Binder design against an Actinomycetota nucleotidyltransferase

The target is a nucleotidyltransferase family protein from Actinomycetota.

Target sequence: MRFLTDDFVEFIECCAARDVRFLIVGGYALAAHGYPRATKDLDVWLMIDPENAERVVRALDDFGMGSLGLTAEDFLDPDIVVQLGYPPTRIDLLTSISGVRFDECWSNRVLVDVGEMSVGFISAEDLISNKRAAGGRGTPSSTRVRSAKRPDG

Starting minibinder: MRLLVLGNYARQELRAGDREVVVNIDVDPETGDVSYYFEDEEEDAELVEEPRVAAVLDEDGDIAQLAIKYRPLR

Every structure and outcome here comes from prediction rather than laboratory measurement.

Round 1. The binder receives Y9R+E46L. Y9 has no stable contact, and E46 grazes target Q83. The pair is predicted to boost binding and becomes the working design. R9 finds no partner, and L46 only brushes target R144 and R146. The binder moves, so that its Q12 and E13 hydrogen-bond to target Q83 and its L3 meets P87, while A16 and R19 leave target Y86. The gain may come from this repositioning.

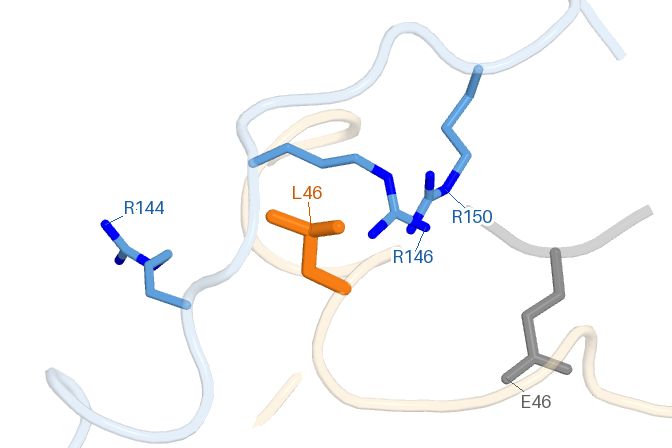
E46L near target R144, R146 and R150, with the old binder overlaid on the new pose (old side chain gray, new orange, target blue). Only one of the repeated predictions is pictured each time, with dashes for its possible hydrogen bonds; the discussion ignores those that don't recur across predictions.

Round 2. Next is Q12E+L14E+L66T+Y70M. Binder Q12 hydrogen-bonds to target Q83, which L14 skims. L66 and Y70 pair through their backbones with target G85 and V81, and Y70 also rests against V81. Predicted binding is greatly diminished, and the swaps are dropped. In a different pose, both backbone pairings survive and T66 adds a bond to G85, but neither glutamate engages and M70 loses the packing. Those losses may outweigh the extra bond.

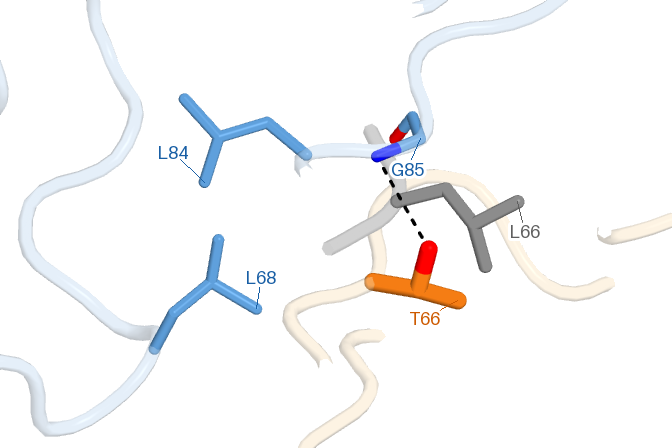
L66T beside target L68, L84 and G85.

Round 3. R2E+E41V+A55P+Y70N alters three binder residues that lightly touch target R90, R150 and L68, respectively, plus the tyrosine against V81. This variant is expected to be a much weaker binder and is set aside. It has no reliable placement. Proline may disrupt its strand, and asparagine offers V81 little nonpolar surface, but the effects cannot be separated.

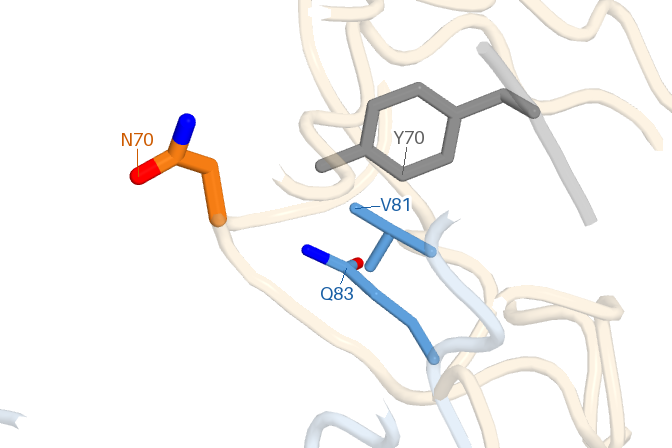
Y70N with target V81 and Q83, the variant overlaid on the earlier pose.

Round 4. In M1V+R52N+V56F+K69I, binder M1 starts against target R90, and V56 against S67 and L68. R52 forms a salt bridge with target D74, while K69 bridges D74 and D77 and lies along I80 and V82. The set is predicted to be strongly deleterious and is discarded. V1 and N52 make no lasting contact, F56 meets target M65 and L68, and I69 touches L70, I80 and V82. Nonpolar contact probably cannot make up for the lost salt bridges.

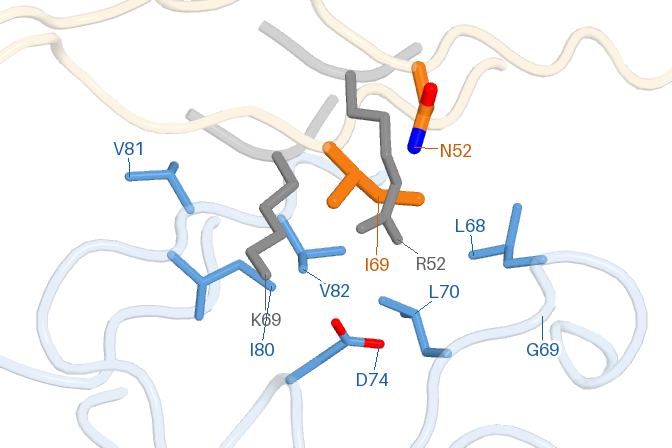
K69I and R52N near target L70, D74, I80 and V82.

Round 5. R19E reverses the charge of a binder residue that now has no regular partner. The swap is predicted to be beneficial and joins the working design. E19 has no regular partner either, but the pose adjusts, and binder L4 replaces L3 against target P87. A longer-range charge effect is possible, though the contacts do not explain the gain.

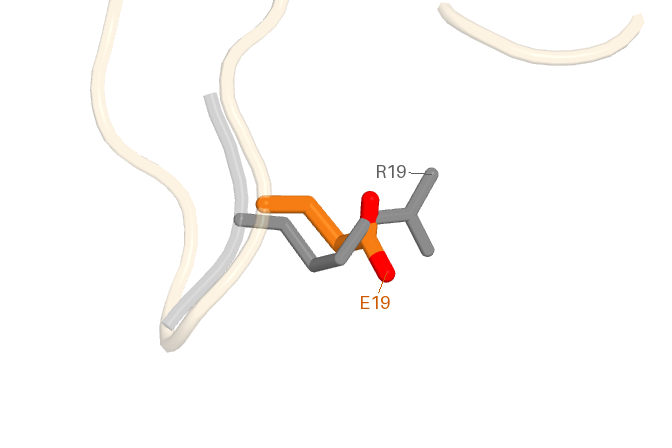
R19E, with no target residue close enough to draw.

Round 6. The swaps are Q12R+L14I+R15P+Y70F. Binder Q12 bonds to target Q83 and G85 and leans on Y86, while L14 grazes Q83. R15 bridges target D43 and D92, near R90, and Y70 sits against V81. A far weaker binder is expected, so the working design stands. R12 lies near the like-charged target R90, I14 and P15 merely skim Q83, and binder E13 loses its backbone bonds. F70 still packs against V81 and adds Q83, so the damage more likely lies at positions 12 and 15.

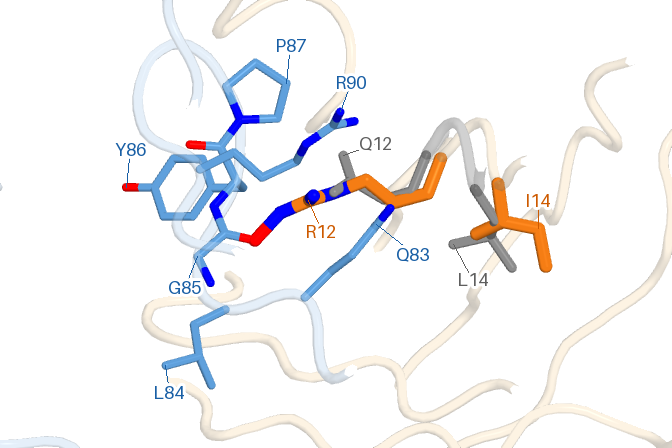
Q12R and L14I near target Q83, G85, Y86 and R90.

Round 7. D26Y replaces a binder strand residue with no persistent target contact. It is predicted to diminish binding and is not kept. Y26 also stays clear, yet the binder shifts. Its L4 and V5 leave target P87 and Y86, and its R2 bridges target D41 while crowding R90. The effect appears indirect.

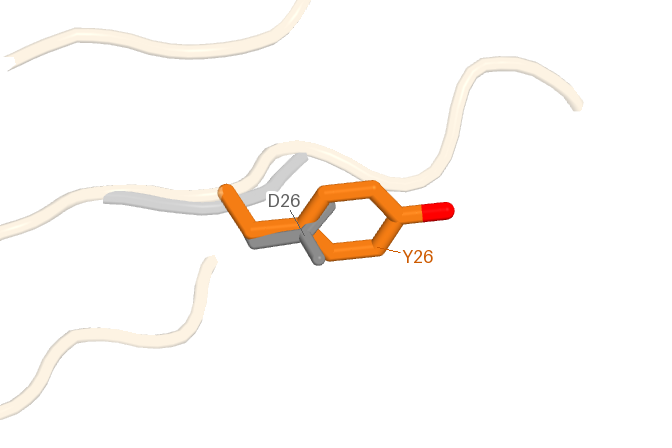
D26Y, with no target residue in drawing range.

Round 8. E13D+R52D+I63M+K69R changes binder E13, which makes backbone bonds with target Q83 and R90, and I63, which brushes Y86. It also changes R52 and K69, the partners of target D74 and, for K69, D77. The combination is predicted to be highly deleterious and is abandoned. No dependable pose emerges. Repulsion between binder D52 and target D74 is one plausible cause among several.

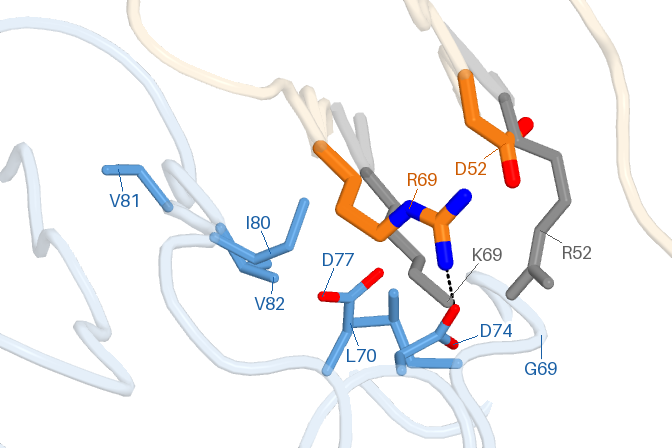
K69R and R52D near target D74, D77, I80 and V82.

Round 9. L6K changes a binder residue that does not consistently reach the target. The swap is predicted to be neutral, and L6 stays. K6 makes no contact either. Binder L66 gains target Y86 as L4 loses P87, perhaps an even trade.

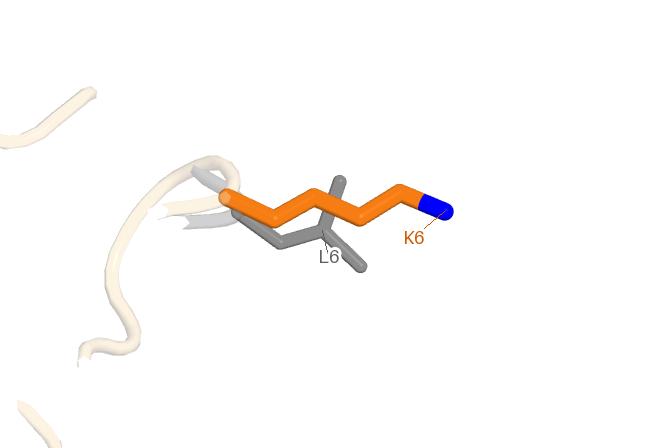
L6K with the old binder overlaid on the new pose and no target residue near enough to draw.

Round 10. Q12Y alone replaces the binder glutamine touching target Q83, G85 and Y86. The result is expected to be a weaker binder, and Q12 is retained. Y12 finds no stable partner, and binder L4, V5 and E13 lose contacts as the pose moves. A bulky ring apparently cannot reproduce the hydrogen bonds of a flexible amide.

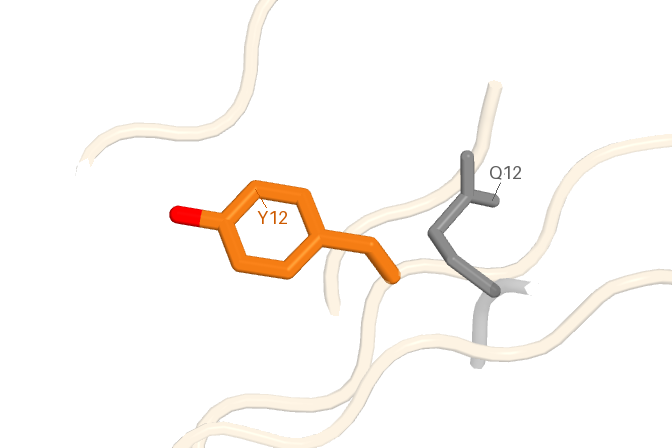
Q12Y with the old binder overlaid on the new pose and no target residue within drawing distance.

Round 11. Q12S+A67I changes the same glutamine and a binder alanine resting on target L68. Together they are predicted to diminish binding, and neither is kept. S12 bonds to target Q83 and R90, and I67 reaches M65, L68, L70 and L84. However, the binder shifts and its R52 loses the bridge to target D74. The extra bulk may displace it, or serine may substitute poorly for glutamine.

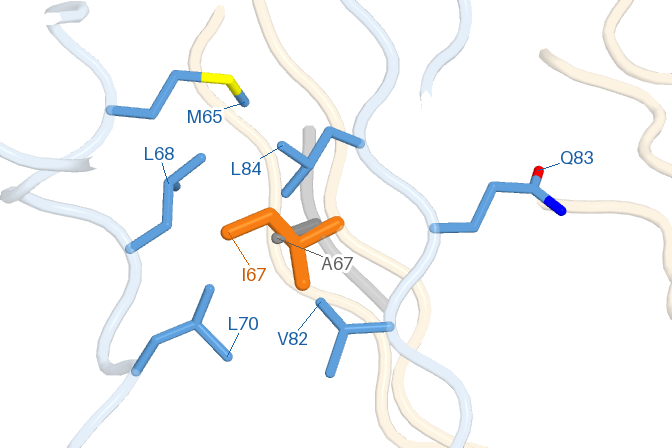
A67I among target M65, L68, L70 and L84.

Round 12. R15T+D18Y+Y70W+R71F comes next. Binder R15 bridges target D43 and D92, D18 grazes A134 and G135, and Y70 lies on V81. R71 bridges target D77, bonds to the P78 backbone and touches I80. Binding is predicted to diminish sharply, and the set is dropped. The binder has no well-defined position, plausibly because two arginines facing acidic residues are lost together.

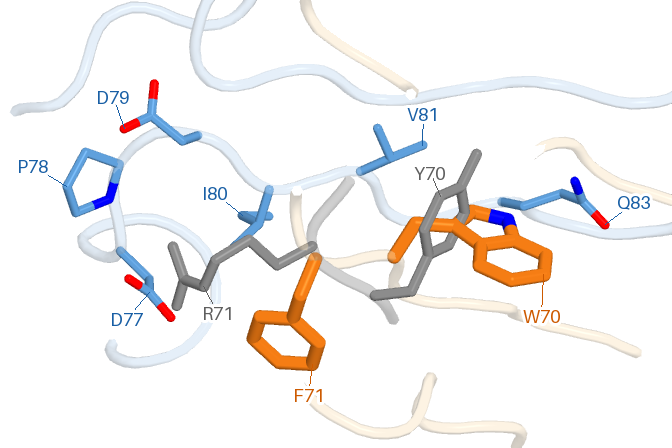
Y70W and R71F near target D77, P78, I80 and V81, the variant overlaid on the earlier pose.

Round 13. E19R+L46E restores two starting binder residues at sites currently without firm contacts. The reversal is predicted to be deleterious, so E19 and L46 remain. Neither restored residue engages, while binder L4 and V5 leave target P87 and Y86, and L3 meets G85. This agrees with round 5 but does not isolate position 46.

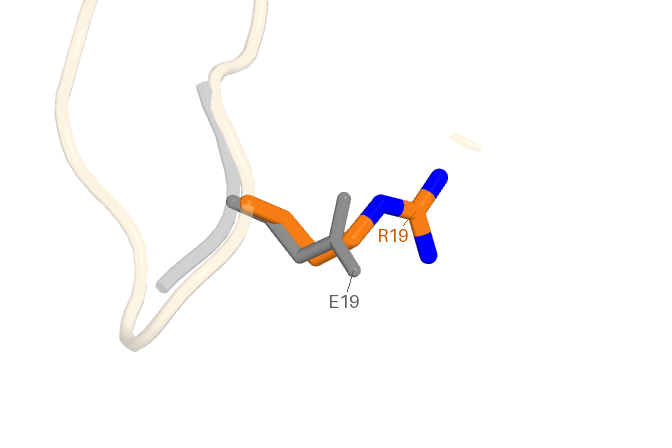
E19R, with no target residue close enough to show.

Round 14. V5R+V56A replaces binder valines that rest on target Y86 and on S67 and L68, respectively. The pair is predicted to be about neutral and is not adopted. R5 has no lasting contact, and A56 just reaches L68. New interactions may compensate, since binder R15 bridges target D41 and moves away from R90, while binder Q65 bonds to S67.

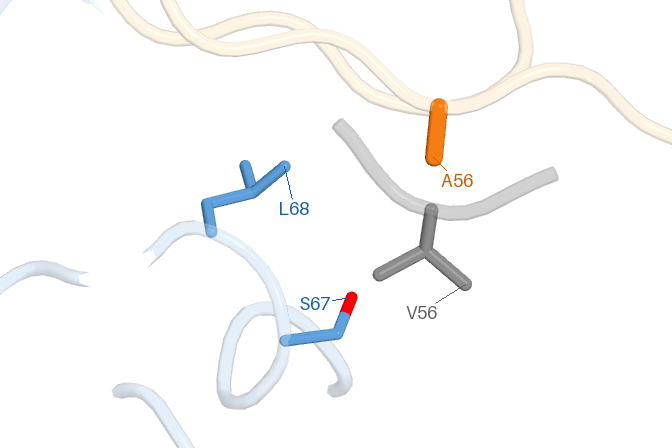
V56A beside target S67 and L68.

Round 15. R71L changes only the binder arginine that engages target D77, P78 and I80. This single swap is expected to give a much weaker binder and is rejected. The complex no longer has a trustworthy pose. Leucine can form neither the salt bridge nor the side-chain hydrogen bond, which suggests that these anchor the binder.

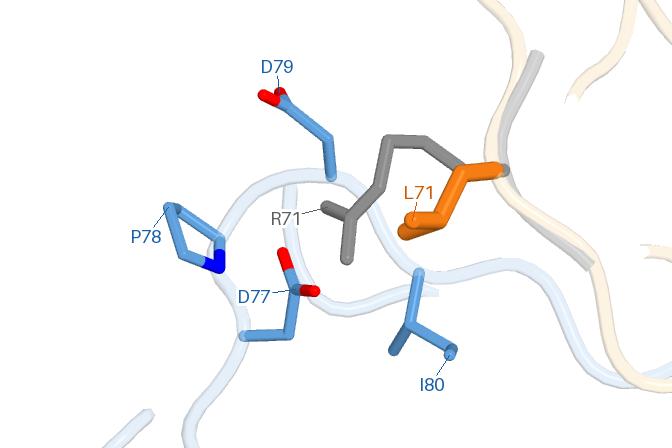
R71L beside target D77, P78, D79 and I80.

Round 16. L3F+D33E+S35T+D44R changes four binder residues that lack steady contacts. The set is predicted to boost binding and enters the working design. F3 settles against target P87 in place of binder L4, while E33, T35 and R44 have no direct partners. An aromatic ring suits proline's nonpolar face, although F3 cannot be credited alone.

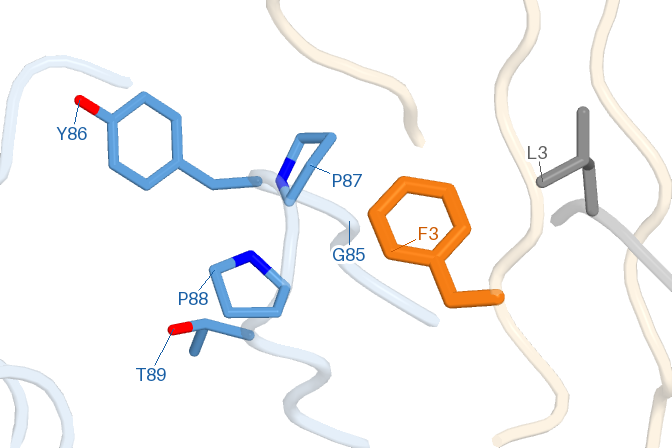
L3F near target G85, Y86 and P87, with the old binder overlaid on the new pose.

Round 17. F3M+E43D+L46I+R52K makes four fairly conservative swaps. Binder F3 lies on target P87 and R52 bridges D74, while E43 and L46 have no fixed partners. Strongly diminished binding is predicted, and the working design holds. M3 moves to target Y86, and D43, I46 and K52 make no stable contact. Binder E13, V56 and K69 also lose contacts. Lysine may lack arginine's reach toward D74, and leaving P87 may add to the cost.

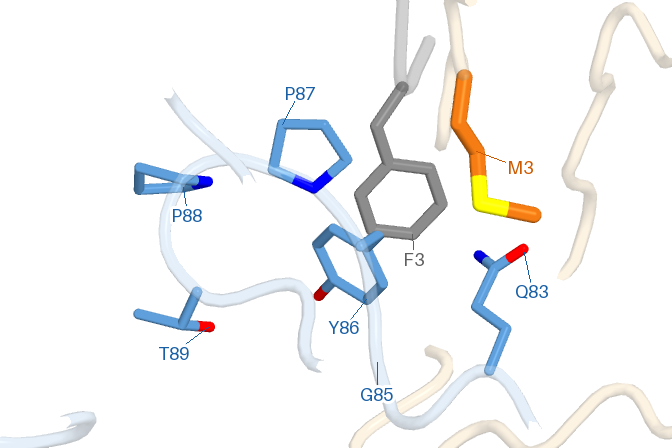
F3M near target Q83, Y86 and P87.

Round 18. T35E+I68Q changes binder T35, which has no regular contact, and I68, whose backbone pairs with target Q83. The pair is predicted to be severely deleterious and is left out. No convincing placement remains. Glutamine could form the same backbone bonds, so the loss may reflect less stable binder strands once two β-branched residues are gone.

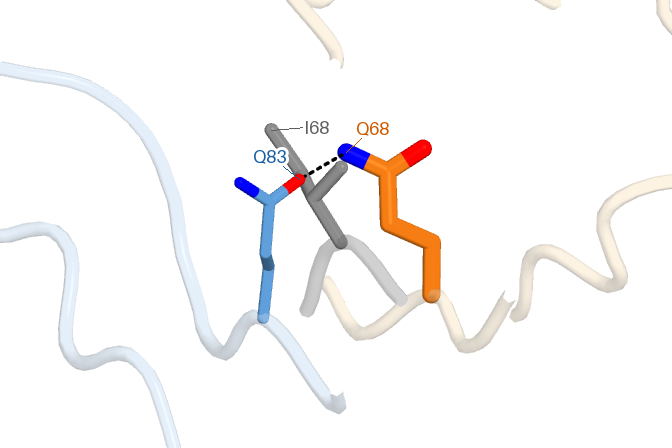
I68Q beside target Q83.

The best design is that of round 16, carrying L3F+Y9R+R19E+D33E+S35T+D44R+E46L. It is expected to be a far stronger binder than the start, and its interface is modelled with confidence.

Final sequence: MRFLVLGNRARQELRAGDEEVVVNIDVDPETGEVTYYFEDEEERALLVEEPRVAAVLDEDGDIAQLAIKYRPLR

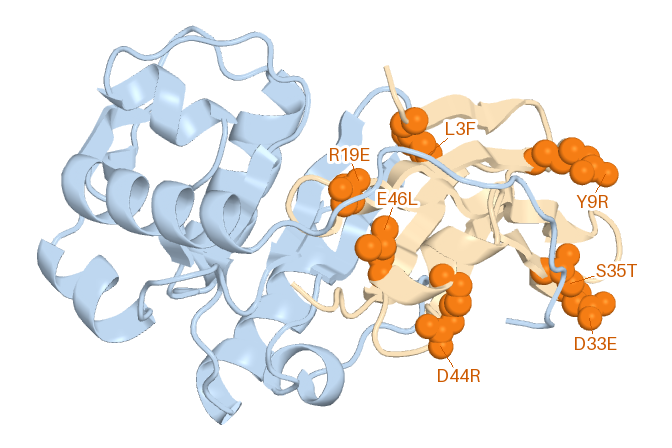
The final complex, with the target pale blue, the binder pale orange and side chains that differ from the start as orange spheres.

The predictions favor a binder strand whose L66, I68 and Y70 pair through the backbone with target G85, Q83 and V81, supported by backbone bonds from binder E13 to target Q83 and R90. They also favor positive side chains facing the target's aspartates: R71 at D77, K69 at D74 and D77, R52 at D74, and R15 at D43 and D92. R71 has the clearest individual evidence. Binder E19 also bridges target R144 in the final model.

Nonpolar contacts complete the predicted interface. Binder F3 and V5 cover target P87, Y70 and P72 cover V81, and the small A54, V56 and A67 meet target L68. Glutamine is preferred at binder position 12, although it makes no steady contact in the final model. The predictions argue against removing the basic anchors or putting tyrosine at 12 or 26. From combined swaps only, they also caution against prolines in the strands, more bulk at 67 and a polar residue at 68.